Here is the target, a PaaI family thioesterase from Coriobacteriia, which may be one domain of a longer protein: MREDATLEEVQKKFANDHFASDVVGVRIVEASKGHAICELDVEDRLRNEKGGIMGGAIFTLADFAIVAASAIGQEASVSVNINIEFMSATKGDKLIAEASVDKEGRHLAFYNCFVKDSLGRPIARVTATVMHVA
And here is the antibody we start from, its heavy variable domain (HC) followed by its light one (LC): VH: QVQLQQSGTELKKPGASVKISCKATGYTDKYYHTEWIKQRPGHGLEWIGEIEPSSGDTNYNENFKGKATFTANTSSNTVYMQLSSLTSEDSAVYYCARNSSRFVLDYWGQGTLVTVSA VL: DIVMTQSQKFMSTSVGDRVSVTCKASQNVWFQVAWYQEKPGQSPKTLIYSASRRASGVPDRFTGSASGTDFTLTITNVQSEDLAEYFCQQRYGVPYTFGGGTKLEIK

Residues are numbered straight along each chain, so don't expect a standard antibody scheme. Everything I say about structure or binding comes from computed predictions; none of it has been measured.

Let's look at the site. The antibody sits across a patch of target strands, with target loops at the edge. The middle is mixed: target I37 and I96 offer greasy surface, target F114 an aromatic ring, and target E98, K116 and R125 bring charge. Towards one side we find target D93 and K94, then the loop with target S118, L119 and G120. Towards another lie target S32 and H35.

In the starting model, HC covers I37, I96 and the loop, mostly through its third CDR, residues 101 to 103. LC covers F114, R125 and their neighbors with W30, F31 and Y92, while LC S50 hydrogen-bonds to target E98. Some charges look awkward: HC E52 and D57 sit near target D93, and LC R91 sits near target K116.

The first mutant carries two replacements, HC R102->H and LC Y96->V. HC R102 lies against target I96 and S118, and its backbone hydrogen-bonds to target K116. LC Y96 only grazes target K116 and G120. Checked in silico, the pair looks like a severe binder downgrade, so the template stays as it is. Neither new side chain can be placed reliably, so the contacts don't tell us why, and we can't divide the blame.

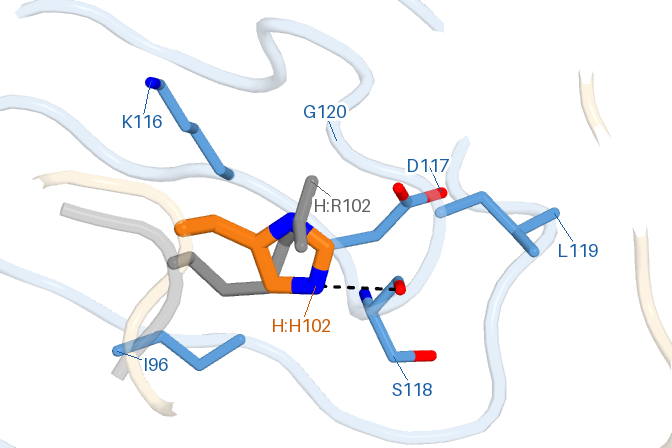
HC R102->H, with the old side chain in gray, the new one in orange and target residues I96, K116 and S118 among those in blue. In every panel, a dashed line is a polar contact in that particular model; the discussion ignores those that don't recur across predictions.

Next, HC R102->F, alone. The arginine being replaced is the one we just met, between target I96 and S118. Predicted binding to the target after R102->F is improved, tentatively, and this mutant becomes the template. F102 keeps I96 and S118 and adds target D117. A likely reason is that an aromatic ring suits greasy I96 and no longer brings a positive charge close to K116.

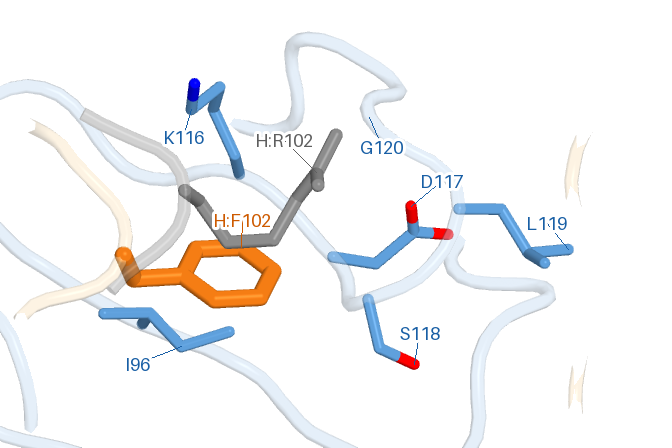
HC R102->F beside target I96, D117 and S118.

Now two replacements in LC: R53->F and Y92->S. R53 rests on target H35, and Y92 covers target F114 and R125. Carrying both, the binder forms a predicted interaction far weaker than the template's, and the template stays. F53 still reaches H35 and adds target S100, while S92 keeps F114 but lets go of R125. Losing the tyrosine's broad surface may contribute, but the two changes came together, so neither can be singled out.

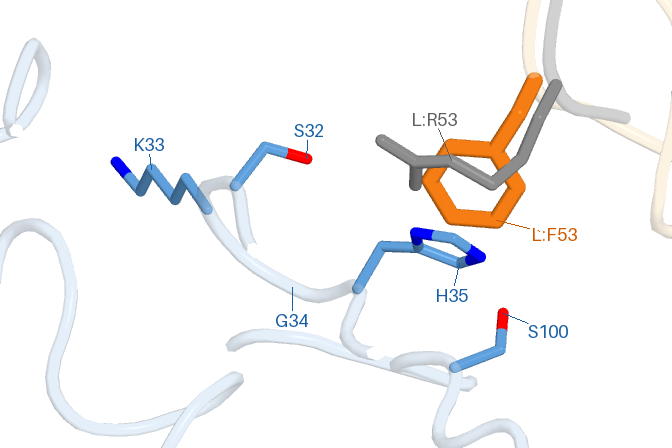
LC R53->F near target H35 and S100.

We move to the first heavy-chain CDR, with HC H33->S. H33 makes only slight contact with target S118. The predicted outcome is no real change in binding to the target, and the template is kept. S33 also makes only slight contact with S118, and the backbone of HC F102 now hydrogen-bonds to target K116. With so little contact on either side of the swap, a near-tie is perhaps unsurprising.

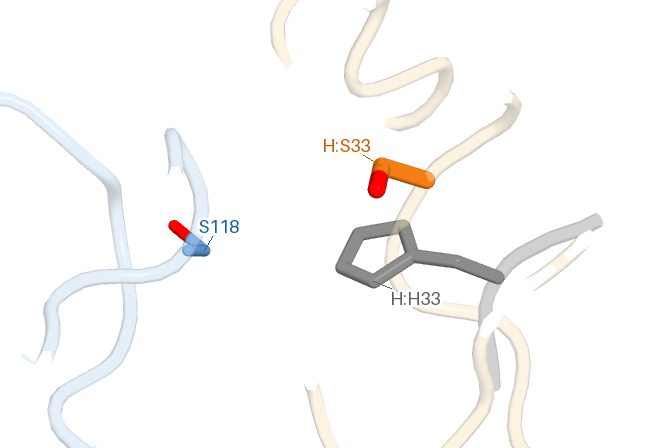
HC H33->S at target S118.

Back to LC position 92, this time alone: Y92->K. The tyrosine lies over target F114 and R125. Checked in silico, this looks like a severe binder downgrade, and the template is unchanged. K92 has no dependable placement, so its contacts can't be read. The plausible reason is charge: a lysine here replaces an aromatic ring with a positive group in the neighborhood of positive R125.

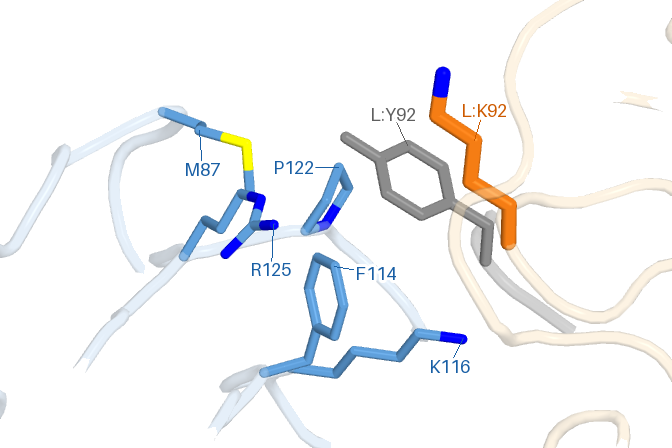
LC Y92->K, with target F114, K116 and R125 nearby.

Next comes HC F103->I, in the middle of the site. F103 touches a whole row of target residues: I37, I96, A97, E98 and K116. Predicted binding after the replacement is improved, tentatively, and this mutant is our new template. I103 keeps I37, I96 and E98 but gives up A97 and K116. Elsewhere, HC F102 now reaches target K94, and LC V94 reaches target G120. Perhaps the smaller side chain lets its neighbors settle better; the count of residues touched would not have told us so.

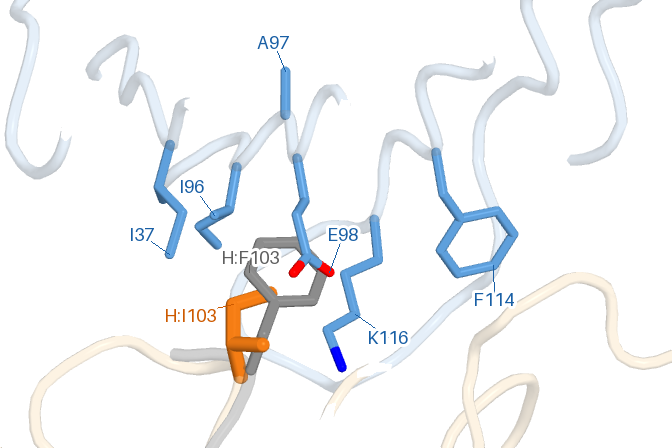
HC F103->I over target I37, I96 and E98.

LC Y96->M follows. In this template, Y96 hydrogen-bonds to target K116. Carrying the methionine, the binder forms a predicted interaction far weaker than the template's, so we don't carry it forward. M96 has no lasting contact with the target. LC Q32 switches its hydrogen bond from target E98 to K116, and LC W30 lets go of target V126 and T127. Methionine's nonpolar side chain can't replace the tyrosine's hydrogen bond, which probably matters here.

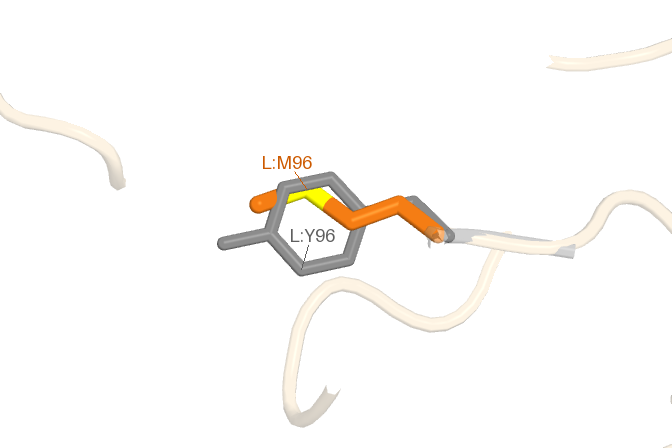
LC Y96->M, with the old binder laid onto the new pose and no target residue close enough to be drawn.

Two replacements again, both in the first heavy-chain CDR: HC Y31->P and H33->S. Y31 just brushes target K94, and H33 now rests on target S118. The predicted outcome is a gain in binding to the target, and the pair enters the template. P31 makes no steady contact, and S33 touches S118 only lightly. The gains sit next door: HC E50 and D57 reach target L119, and HC E52 hydrogen-bonds to target S118. LC W30, though, loses target F114. H33->S was neutral in an earlier background, which hints at Y31->P without proving it.

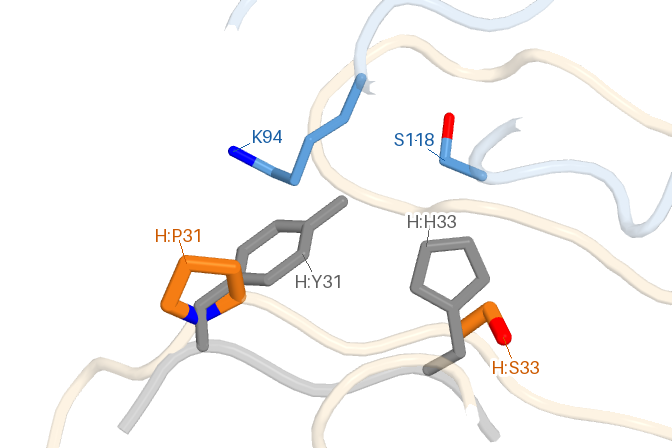
HC Y31->P and H33->S, near target K94 and S118.

We return to HC position 103 with I103->S. The isoleucine sits on target I37, I96 and E98. Checked in silico, this looks like a binder downgrade, and the template holds. S103 only skims I96 and E98 and no longer meets I37. A small polar side chain probably leaves that greasy surface poorly covered.

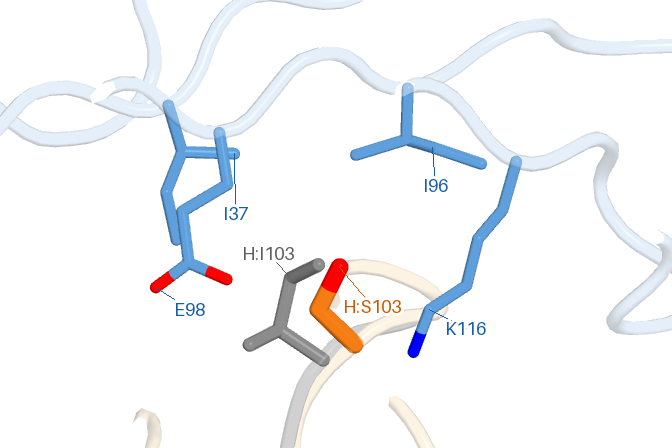
HC I103->S by target I37, I96 and E98.

Over to LC, and W30->D. W30 spreads across target N112, R125, V126 and T127. Predicted binding after this replacement is strongly reduced, and the template stays. D30 barely reaches target N112 and F114. Any hope that an acid would pair with R125 isn't met in the model. The likely cost is the large aromatic surface.

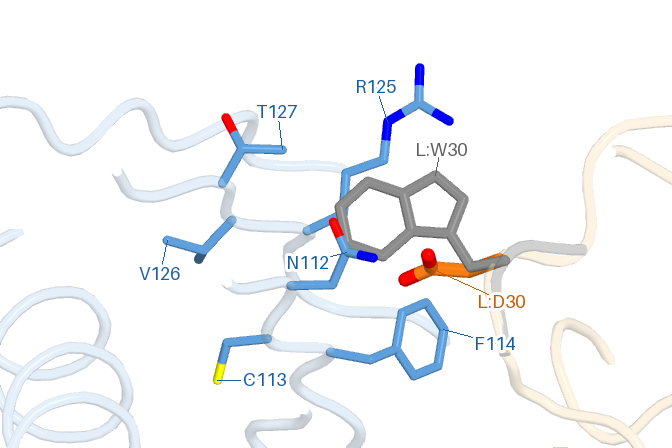
LC W30->D, with target N112, F114, R125 and V126.

HC position 103 once more: I103->F, restoring the original residue in the newer background. The isoleucine's partners are still target I37, I96 and E98. Carrying F103, the binder forms a predicted interaction far weaker than the template's, so isoleucine stays. F103 covers target I96, A97, E98 and K116 but misses I37, and HC E52 loses its hydrogen bond to target S118. The ring may be too bulky for this background, though these contacts don't explain so large a drop.

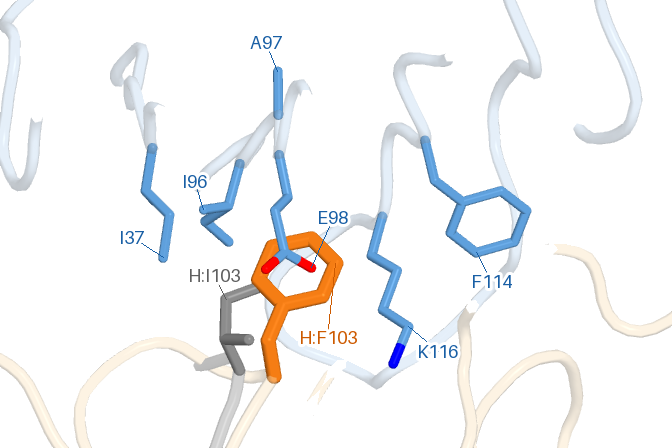
HC I103->F over target I96, A97, E98 and K116.

A quieter position now: LC Y49->F, in the framework. Y49 lightly touches target E30, H35 and E98. The predicted outcome is no real change in binding to the target, and the template is kept. F49 retains only a light touch on E98. The two side chains differ by a single hydroxyl, which seems to count for little here.

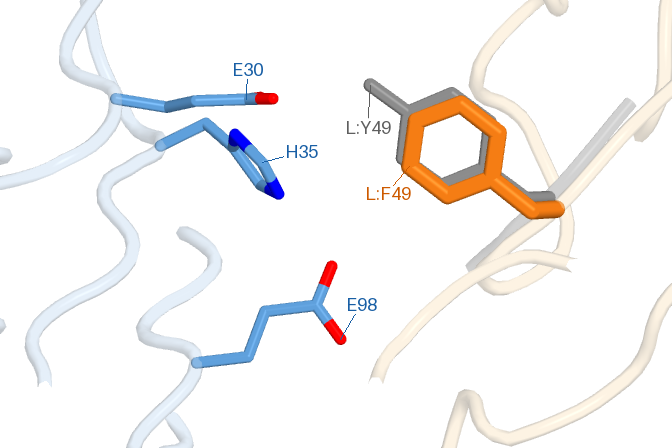
LC Y49->F near target E30, H35 and E98.

The next mutant pairs HC E52->A with LC R53->K. E52 sits close to target D93, an unfavorable match of charges, but also hydrogen-bonds to target S118. R53 rests on target H35. Checked in silico, the pair looks like a binder downgrade, and the template is unchanged. A52 touches target L119; K53 keeps H35 and hydrogen-bonds to target S32. Meanwhile LC W30 moves onto target F114 and loses N112, V126 and T127. Removing the acid also removes its polar contact, but with two changes we can't say which one costs more.

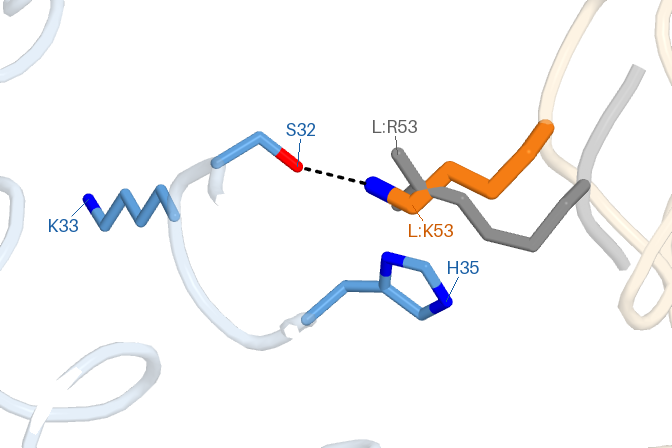
LC R53->K at target S32 and H35.

Now HC S101->F. The serine lightly touches target E30, I37 and I96. Predicted binding after the replacement is improved, tentatively, and F101 joins the template. It lies against target V29 and E30. HC K30 gains a salt bridge with target E30, HC E52 gains one with target K94, and the HC F102 backbone bonds to target K116 again. The contacts of E52 with S118 and of D57 with L119 are lost. Phenylalanine's greater nonpolar surface against V29 is a reasonable part of the explanation.

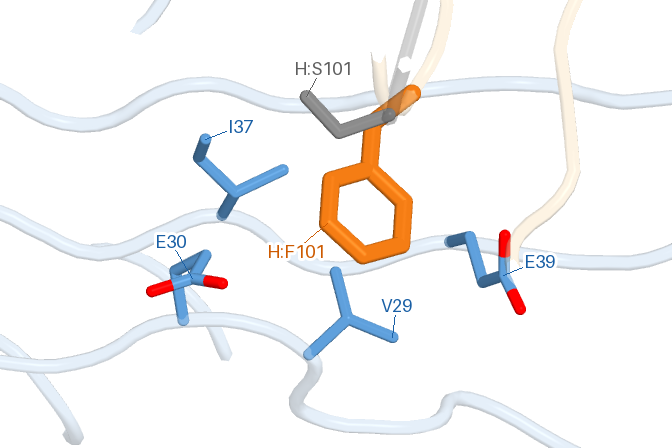
HC S101->F against target V29 and E30.

Another pair: HC E52->D and LC F31->N. E52 now has its salt bridge with target K94, despite nearby D93. F31 covers target E98, S100, N112 and F114. Carrying both, the binder forms a predicted interaction weaker than the template's, and neither is kept. D52 stays near D93 without the salt bridge, and N31 keeps only a hydrogen bond to S100. A shorter acid and a lost aromatic ring could each hurt; the pair doesn't separate them.

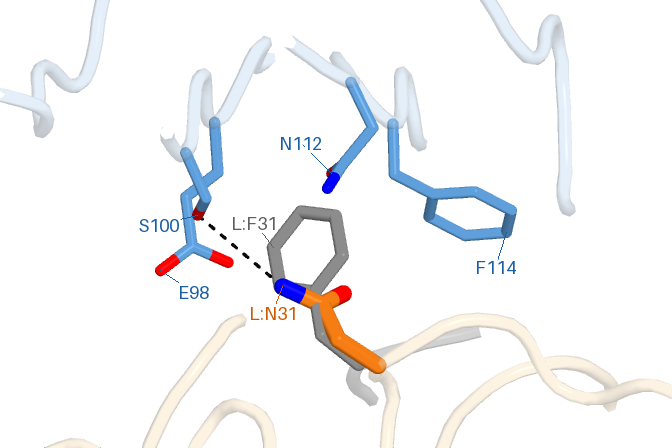
LC F31->N among target E98, S100, N112 and F114.

Next, LC S50->Y. The serine is small and hydrogen-bonds to target E98. The predicted outcome is a severe loss of binding to the target, and the template stays. Y50 can't be placed with confidence, so the contacts offer no explanation. Size is the obvious suspect, since tyrosine is much larger.

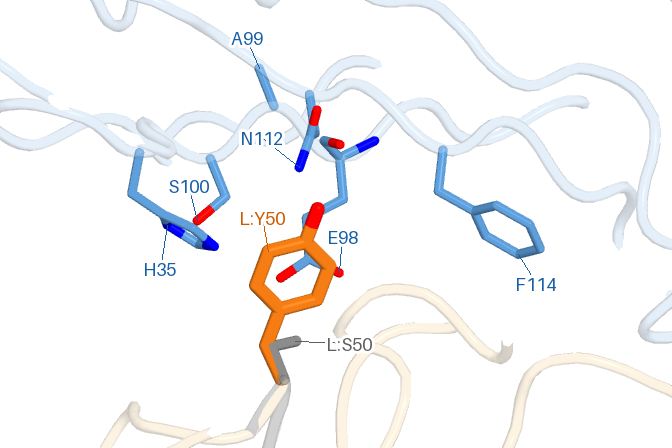
LC S50->Y laid onto the earlier design's pose, near target H35, E98 and F114.

And LC R91->H. The backbone of R91 hydrogen-bonds to target K116, while its positive side chain sits uncomfortably near that same lysine. Checked in silico, this looks like a severe binder downgrade, and the template is retained. The backbone bond survives in H91, and the close pair of like charges is gone. Yet HC E52 loses its salt bridge with target K94, HC F102 leaves K94, and LC Q32 swaps target E98 for K116. Easing one repulsion evidently isn't enough in the model, and the contacts don't show why the drop is so large.

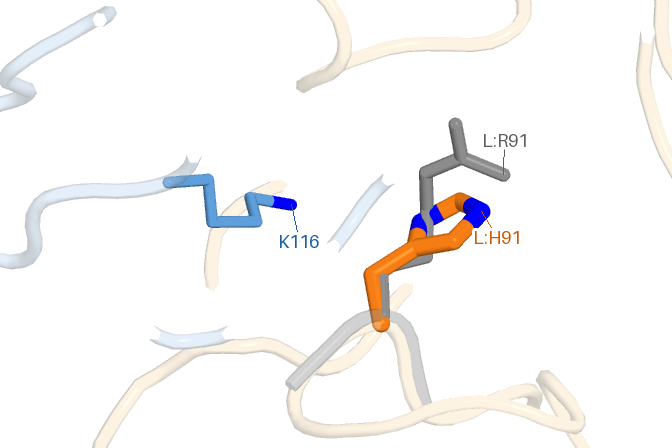
LC R91->H beside target K116.

So the best design overall is the mutant that brought in HC S101->F, and here is its full sequence: VH: QVQLQQSGTELKKPGASVKISCKATGYTDKPYSTEWIKQRPGHGLEWIGEIEPSSGDTNYNENFKGKATFTANTSSNTVYMQLSSLTSEDSAVYYCARNSFFIVLDYWGQGTLVTVSA VL: DIVMTQSQKFMSTSVGDRVSVTCKASQNVWFQVAWYQEKPGQSPKTLIYSASRRASGVPDRFTGSASGTDFTLTITNVQSEDLAEYFCQQRYGVPYTFGGGTKLEIK

Against the start it carries HC Y31->P, H33->S, S101->F, R102->F and F103->I, with LC untouched. Its predicted binding is far better than the starting antibody's, and its modelled interface is confident.

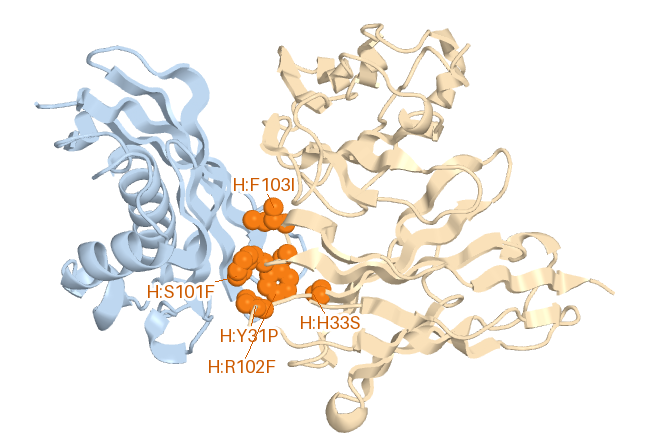
The whole final complex, target in pale blue and binder in pale orange, with the side chains that differ from the start as orange spheres.

What does this target want from a binder? In HC, the predictions favor nonpolar side chains at 101 to 103: phenylalanine against target V29, phenylalanine against I96 and K94, and a mid-sized isoleucine over I37 and I96. At 103, both serine and a return to phenylalanine fare worse. HC 33 tolerates serine; proline at 31 is favored only as part of a pair. Glutamate at HC 52 looks worth keeping for target K94, though alanine and aspartate were tried only alongside other changes.

In LC, keep the aromatic W30 across target N112 to T127, and Y92 on F114 and R125. Keep Y96 for its hydrogen bond to K116, and small S50 beside E98. F31 and R53 probably deserve keeping too, but their evidence comes from pairs. R91 should stay, even though its charge looks wrong on paper. Position 49 appears forgiving.

What to avoid, then: a lysine at LC 92 near target R125, an acid in place of the tryptophan, bulk at LC 50, and any assumption that fixing one awkward charge must help.